Mutating an antibody Fv against a Clostridium cochlearium regulator

The target was a helix-turn-helix transcriptional regulator from Clostridium cochlearium.

Target sequence, possibly a single domain: MLSQEKMKFLRILHGISQKELAKEIGCTRNHISMVENRNNVCTEDFYNKYIKAIYKISSAKNEVIEDKVAEVQTELKNIKNK

Starting Fv, numbered sequentially along each chain: VH: EVQLVESGGGLVKPGGSLKLSCTASGFTFKDYLMSWVRQTPEKRLEWVAFISKKEDEQYYPDTVKGRFTISRDNAENTLYLQMSSLKSEDTAIYYCARDISPPRSYWGLGTTLTVSS VL: DIQMTQSPSSLSASLGGRVTITCKASQDLRYMLAWYQHKPGKGPRLLIHYGNNLAPGIPSRFSGSGSGRDYSFSISNLEPEDVATYYCLQLLDWLSFGAGTKLELK

Modelled complex:
């Protein structure tokens, strides 16, 4: 298991807010915050939910929506430069 | 188009200090996580530093922790790496990276640091 | 910390051919792995993310597979533009890269 500091790093690395992660797991944002800051214990069950949620959000969100936005912004910039 | 331009590299003696800069354009800089990654002379890639969007979290590997400081100025669209107590092992091409995590990852062309007597 | 063992360190292949590069992690990555292409004088370019997903604009002749600790990356129908060094990157813990695989054409 990753340490609670590394869990926080993992969430931030993948661009996921505490609110977004809490919604996917089915807990409060404050519970995420308390676990990440070592103000509450992290059970093995919660850890597995945490990691699964990071993967699920990241693989779905980053592949589809942000790619399309970046493409449109690039095309608009190219039109302006012509 | 996304552009990241690193600068500030050069030749430094062991024990010295240097500050790298990375100027960003073509995207909303404040909305992105930023990192420094280096390529050694042996062609290995090594993560060096990572900073959150609002500068409230910074992370480093043990190899540079305490010697390097990542920072950003969101008003000036600029990322920084302050390096001190430089060692020969720090010789590398230093890349500025927007989001190391996919799919939005984009890297600059690099700036070269040489640490030599 | 997670160590990445990338194989082979170099390979040479013919135009139109197929190559496969592997990365083995010291622990289960839970699909949190990416593949990058690096050409001299350019920044690294993302090819594959989260194990087997193509990045935007990457042709389908690039592919990724694997799970757990063992991941593979393949290029089919090799083209001259594929001459580069390829790296895996684990995205689960403090970031670490494979040592790289230099691809050359015969």
């Amino acid at each position: 298991m990753l340490s609670q500091e590394k869990m926080k790093f993992l969430r931030i690395l993948h661009g996921i807010s505490q609110k977004e992660l809490a919604k996917e797991i089915g807990c409060t944002r404050n519970h995420i915050s308390m676990v990440e800051n070592r103000n509450n214990v992290c059970t093995e069950d919660f850890y597995n939910k945490y990691i699964k949620a990071i993967y699920k959000i990241s693989s779905a969100k980053n592949e589809v929506i942000e790619d399309k936005v970046a493409e449109v912004q690039t095309e608009l910039k190219n039109i302006k430069n012509k | 188009e996304v552009q990241l331009v690193e600068s500030g590299g050069g030749l430094v003696k062991p024990g010295g200090s240097l500050k790298l800069s990375c100027t960003a354009s073509g995207f909303t800089f404040k909305d992105y996580l930023m990192s420094w990654v280096r390529q050694t002379p042996e062609k290995r890639l090594e993560w060096v530093a990572f900073i959150s969007k609002k500068e409230d979290e910074q992370y480093y590997p043990d190899t540079v922790k305490g010697r390097f400081t990542i920072s950003r100025d969101n008003a000036e669209n600029t990322l920084y790496l302050q390096m001190s107590s430089l060692k020969s092992e720090d010789t590398a091409i230093y890349y500025c990276a927007r989001d190391i995590s996919p799919p939005r990852s984009y890297w600059g062309l690099g700036t070269t640091l040489t640490v030599s007597s | 910390d997670i160590q990445m063992t990338q194989s082979p360190s170099s390979l040479s292949a013919s135009l139109g051919g197929r190559v496969t590069i592997t990365c083995k992690a010291s622990q289960d990555l839970r699909y949190m792995l990416a593949w990058y292409q690096h050409k001299p004088g350019k920044g690294p370019r993302l090819l594959i993310h989260y194990g087997n997903n193509l990045a935007p604009g990457i042709p389908s002749r690039f592919s990724g597979s694997g799970s757990g600790r063992d991941y593979s990356f393949s290029i089919s129908n090799l083209e001259p533009e594929d001459v580069a060094t390829y790296y895996c990157l684990q995205l689960l813990d403090w970031l670490s890269f494979g040592a790289g695989t230099k691809l050359e054409l015969k």

All structures and effects described here were predicted by computer, and none was measured.

The first trial, heavy-chain R104M, left predicted affinity essentially unchanged, so the starting design remained the baseline. Arginine had lain against target E66 and formed a salt bridge with it, whereas methionine found no steady partner. Heavy-chain L33 and S101 also lost contact with target L13, while heavy-chain P103 reached target L13 and H14, which may have compensated.

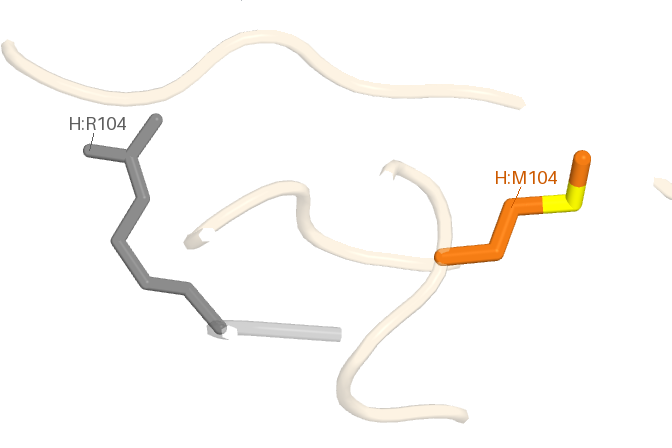
Heavy-chain R104M, with the old binder overlaid on the new pose and no target residue near enough to draw; close-ups show old side chains in gray, new ones in orange and target residues in blue. Each close-up shows one of several predicted models, with close polar atoms joined by dashes; the text follows the consensus of the predictions, so the two can differ.

Light-chain Y31D was predicted to be tolerated, without a gain, and was not kept. Aspartate rested against target Y55 as tyrosine had, and heavy-chain P103 and R104 gained contact with target I65. An aromatic ring seemed unnecessary at this position.

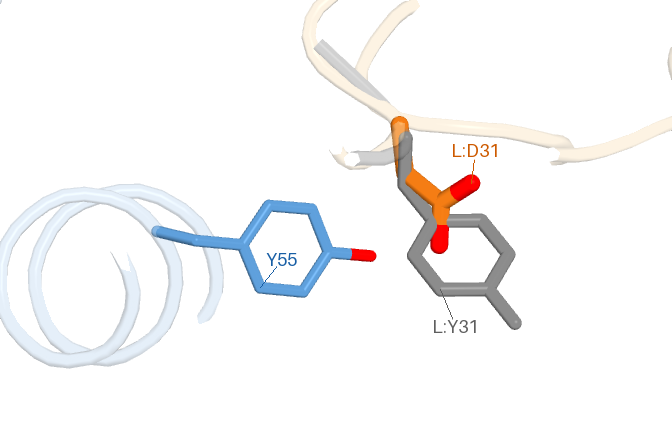
Light-chain Y31D beside target Y55.

With light-chain R30I/H49Y/P56H, the modelled interface deteriorated and the baseline stood. I30 preserved the contact with target I51 but lacked arginine's hydrogen bond to target N48. Y49 only grazed target N62, and position 56 had no steady contact before or after. The lost bond was a plausible cause, though the mutations were not tested separately.

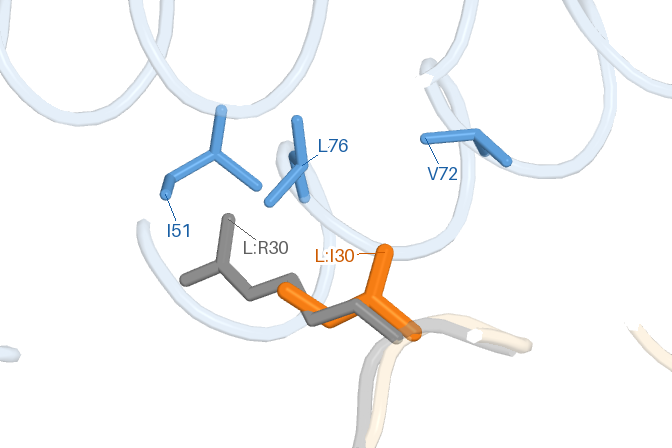
Light-chain R30I with target I51, V72 and L76, the old binder overlaid on the new pose.

Light-chain Y50W was expected to reduce affinity and was discarded. In CDR-L2, tyrosine had hydrogen-bonded to target H14 while fitting against H14, Y55, S58 and S59. Tryptophan lost that bond and the S59 contact, although heavy-chain S101 gained a bond to target H14. The site apparently suited a hydroxyl-bearing ring better than a larger one.

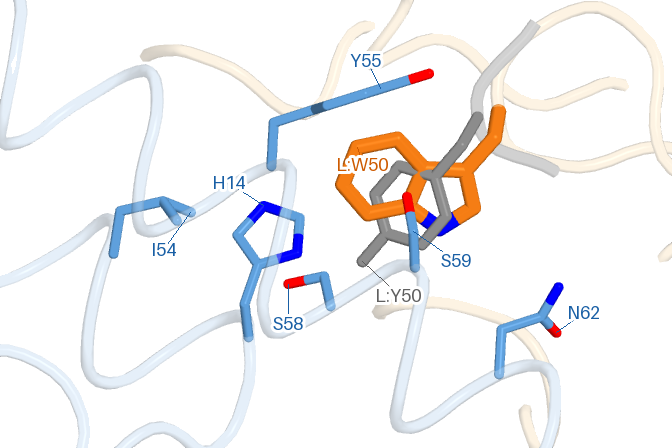
Light-chain Y50W among target H14, I54, Y55, S58, S59 and N62.

Light-chain L92F increased predicted affinity and became the baseline. Leucine in CDR-L3 had touched target L2 and I51; phenylalanine kept both and also reached L10. Light-chain L91 gained contact with target L13, while light-chain D1 lost its salt bridge to target K6. Fuller coverage of a hydrophobic patch probably outweighed that loss.

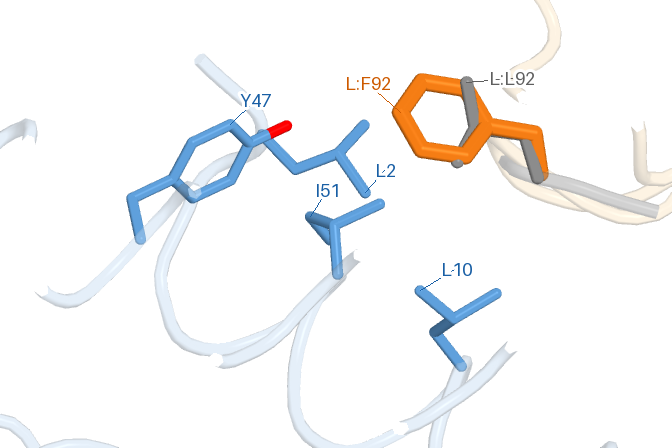
Light-chain L92F with target L2, L10, Y47 and I51.

Pairing heavy-chain F50E with light-chain Y31Q made no clear difference to predicted affinity, and neither was retained. F50 had covered target F9, I12 and L13, but glutamate met only F9. Q31 stayed against target Y55 and added a hydrogen bond to it. A loss on one chain may have balanced a gain on the other.

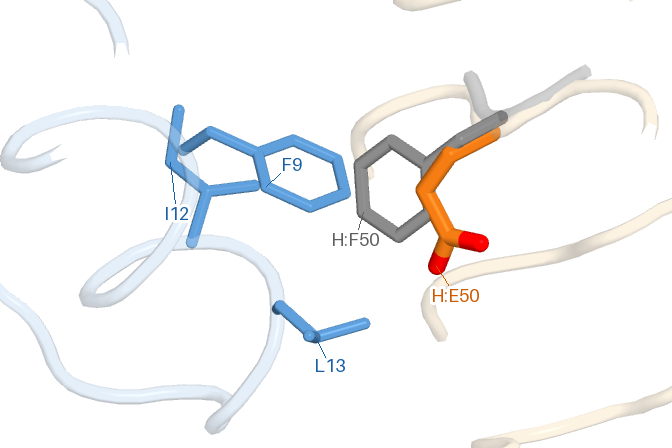
Heavy-chain F50E facing target F9, I12 and L13.

Heavy-chain L33H with light-chain M32F was predicted to be neutral, leaving the baseline in place. Histidine gave up leucine's contact with target L13 but stayed on I12 and hydrogen-bonded to its backbone. Phenylalanine kept methionine's contacts with target H14, I54 and Y55 while missing L10. The new polar bond may have offset the reduced hydrophobic contact.

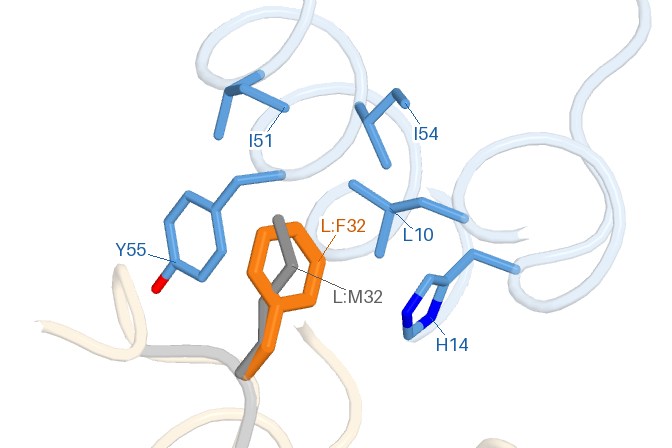
Light-chain M32F among target L10, H14, I51, I54 and Y55.

After heavy-chain Y59F, predicted affinity held level, and the mutation was dropped. Tyrosine in CDR-H2 had leaned on target F9, and phenylalanine touched K8 and I12 as well. The hydroxyl appeared dispensable, but touching more residues brought no evident benefit.

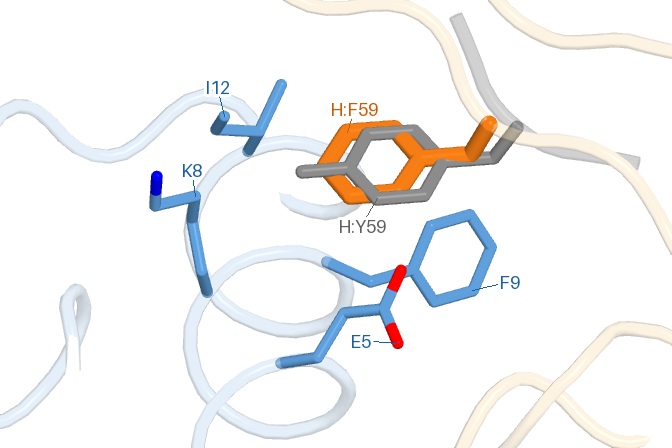
Heavy-chain Y59F near target E5, K8, F9 and I12.

Heavy-chain P102G with light-chain M32F was predicted to be advantageous, and both entered the baseline. Neither proline nor glycine at 102 had a steady target contact, and F32 met the same target residues as methionine: L10, H14, I54 and Y55. The contacts therefore did not explain the gain. Glycine might have relaxed CDR-H3, or the rigid ring might have filled its site better, but neither mutation was tested alone.

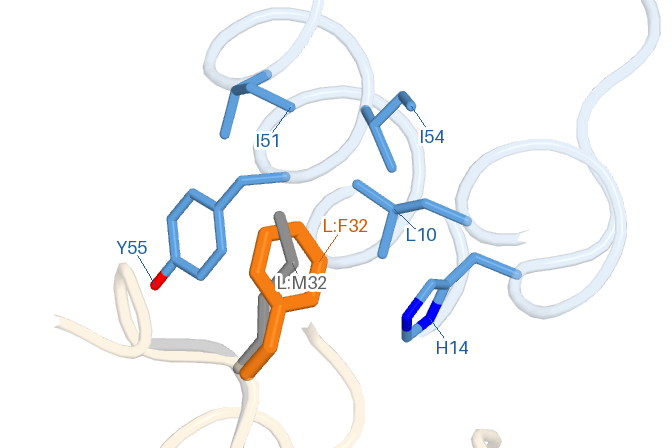
Light-chain M32F with target L10, H14, I51, I54 and Y55 around it.

Light-chain H49Q/D93W lowered predicted affinity and was set aside. In the current baseline, framework residue H49 touched and hydrogen-bonded to target N62; glutamine did neither. W93 remained against target L2 and K6 and reached F9, but could not replace aspartate's salt bridge to K6. Light-chain Y50 also lost its bond to target H14, and heavy-chain L33 left target I12 and L13. Added aromatic surface seemed a poor exchange for these interactions.

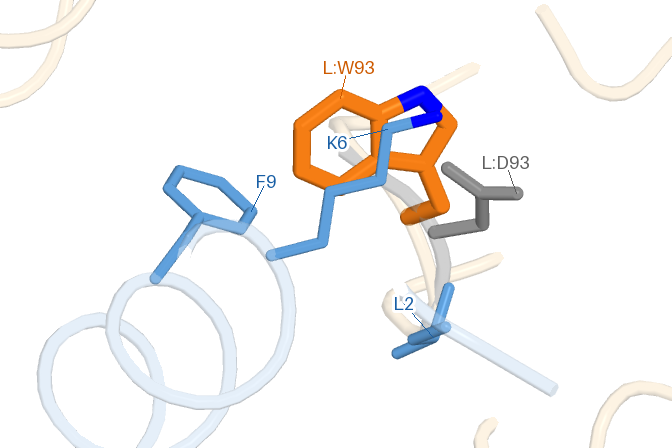
Light-chain D93W next to target L2, K6 and F9.

Heavy-chain E57D/Y59W was predicted to be tolerated but did not displace the baseline. The shorter D57 kept the salt bridge to target K8 and lost contact with I12. W59 spread from target F9 onto E5, K8 and I12, hydrogen-bonding to E5. Meanwhile light-chain W94 lost target E5 and light-chain F32 lost target L10, suggesting that contact had mostly been redistributed.

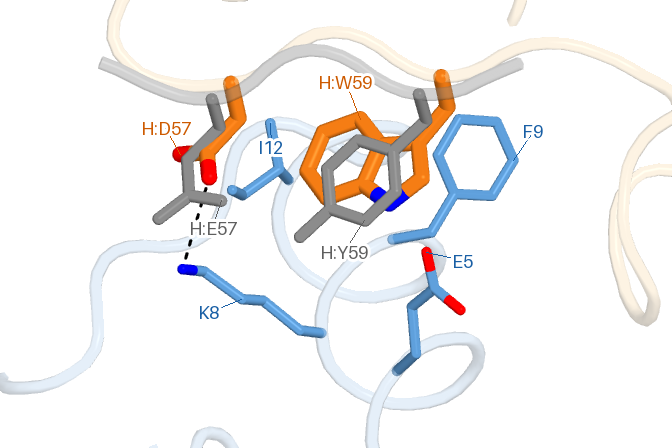
Heavy-chain E57D/Y59W with target E5, K8, F9 and I12.

A trial of heavy-chain E57W produced no appreciable shift in predicted affinity and was not carried forward. Tryptophan kept the contact with target I12 and lay along K8 in place of the salt bridge. Lysine has a hydrocarbon stem as well as a charged tip, which may explain why either partner served.

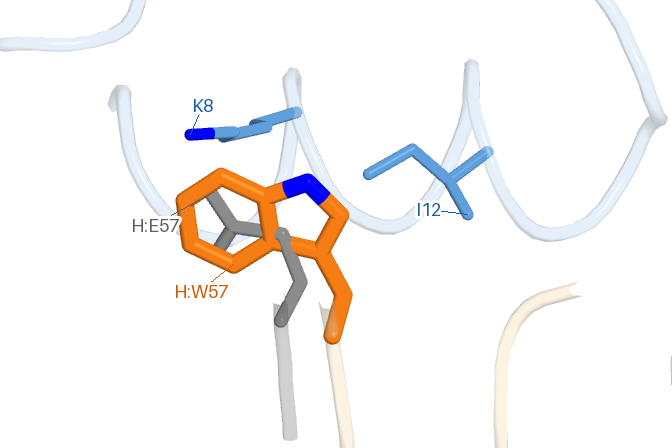
Heavy-chain E57W alongside target K8 and I12.

Under heavy-chain L33S/S101V, the modelled interface deteriorated, so the baseline was kept. The small S33 lost leucine's contacts with target I12 and L13. V101 touched target L13 and H14 but, lacking a hydroxyl, gave up serine's hydrogen bond to the L13 backbone. Light-chain L91 and L95 also lost contact with target L13 and F9, respectively. Either mutation could have loosened the fit along this helix.

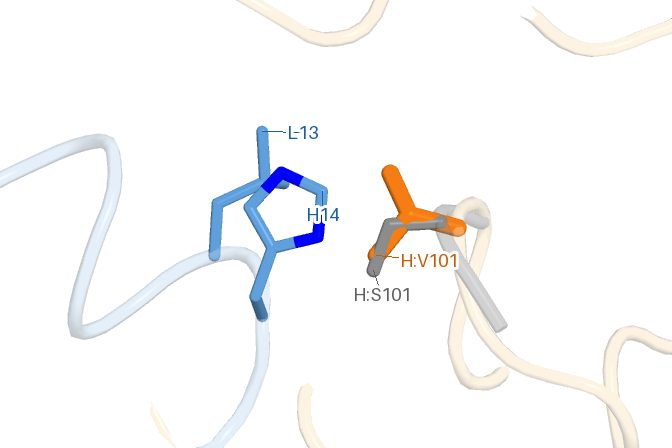
Heavy-chain S101V by target L13 and H14.

Combining heavy-chain F50M with light-chain F32K/F92K decreased predicted affinity sharply, and all were rejected. M50 held target F9 but lost I12 and L13. K32 retained target H14 and Y55 and hydrogen-bonded to S58, yet lost L10 and I54. K92 left target I51 and merely brushed L2, L10 and Y55, while light-chain R30 and Y31 lost their contacts too. Placing charges against a hydrophobic patch was the likeliest cause, since charged groups shed water at a high cost, though no mutation was isolated.

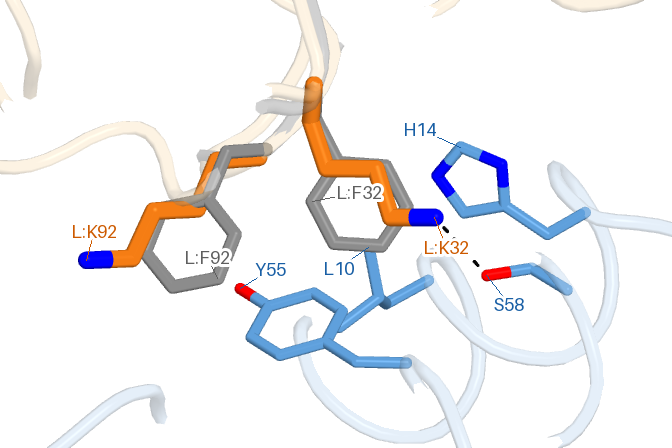
Light-chain F32K/F92K with target L10, H14, Y55 and S58, the old binder overlaid on the new pose.

Heavy-chain L33F/R104S with light-chain H49N left predicted affinity about where it was, and the baseline stayed. F33 touched target I12 but no longer L13, S104 lost arginine's faint contact with target I65, and N49 lost histidine's hold on target N62. New contacts from heavy-chain Y59 to target E5 and from light-chain P56 to target I65 may have made up the difference.

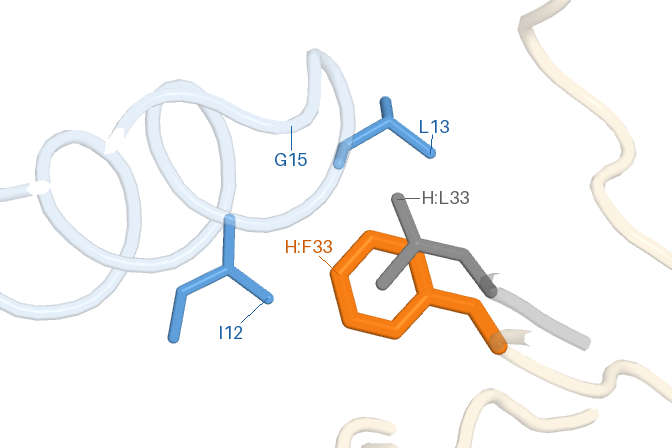
Heavy-chain L33F near target I12, L13 and G15.

Light-chain Y31G/N53R/L91T was expected to enhance affinity and became the baseline. G31 only skimmed target Y55, where tyrosine had rested. N53 had made no steady contact, but the longer, positive R53 formed a salt bridge with target E63. T91 gave up leucine's contact with target L13, kept its own backbone's hydrogen bond to H14 and added a side-chain bond to that histidine. The backbone of light-chain Y50 also bonded to target Y55. These polar interactions plausibly drove the gain, although credit belonged to the set as a whole.

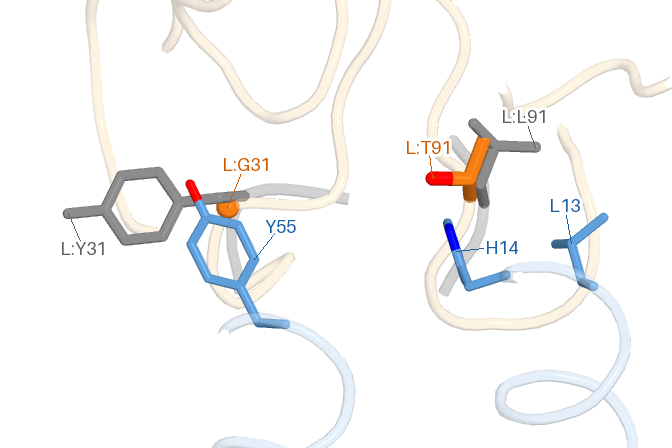
Light-chain Y31G/L91T with target L13, H14 and Y55.

Light-chain F32M/L95R was predicted to be damaging and was not adopted. Methionine met target L10, H14, I54 and Y55 just as phenylalanine had. R95 kept leucine's contact with target L13 but lost F9, while light-chain T91 gained contact with target L13. A charge beside these nonpolar residues may have been costly, though removing the ring at 32 could also have contributed.

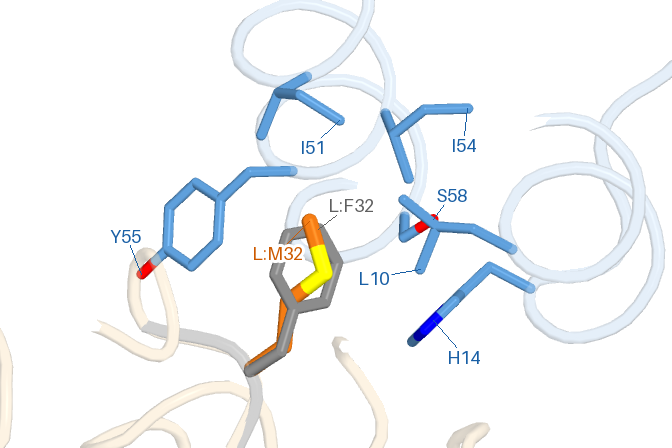
Light-chain F32M among target L10, H14, I51, I54, Y55 and S58.

The best design carried heavy-chain P102G and light-chain Y31G/M32F/N53R/L91T/L92F. Its interface was modelled with confidence, and its predicted affinity was far above that of the starting Fv.

Final sequences: VH: EVQLVESGGGLVKPGGSLKLSCTASGFTFKDYLMSWVRQTPEKRLEWVAFISKKEDEQYYPDTVKGRFTISRDNAENTLYLQMSSLKSEDTAIYYCARDISGPRSYWGLGTTLTVSS VL: DIQMTQSPSSLSASLGGRVTITCKASQDLRGFLAWYQHKPGKGPRLLIHYGNRLAPGIPSRFSGSGSGRDYSFSISNLEPEDVATYYCLQTFDWLSFGAGTKLELK

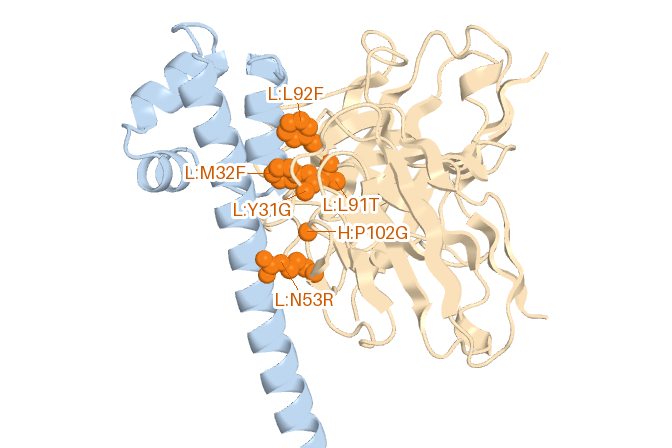
The whole final complex, with the target pale blue, the binder pale orange and side chains that differ from the start as orange spheres.

Against this target, the predictions favored hydrophobic side chains at light-chain 32 and 92, covering target L2, L10, I51, I54 and Y55. Phenylalanine occupied both in the best design, and L92F was the only gain traced to a single mutation. A neighboring nonpolar surface, target F9, I12 and L13, was covered by heavy-chain L33, W47, F50 and Y59 with light-chain W94 and L95.

Around these patches, the favored design supplied matched polar partners: light-chain Y50 and T91 for target H14, light-chain R30 for target N48, light-chain D93 for target K6, light-chain R53 for target E63, and heavy-chain S101 for the target L13 backbone. Except for Y50, their support came from combined mutations. Heavy-chain 57, 59 and 104 and light-chain 31 were more permissive. The predictions argued against positive charges at light-chain 32, 92 and 95, and against trading the polar partners of target H14, N48 and K6 for hydrophobic bulk.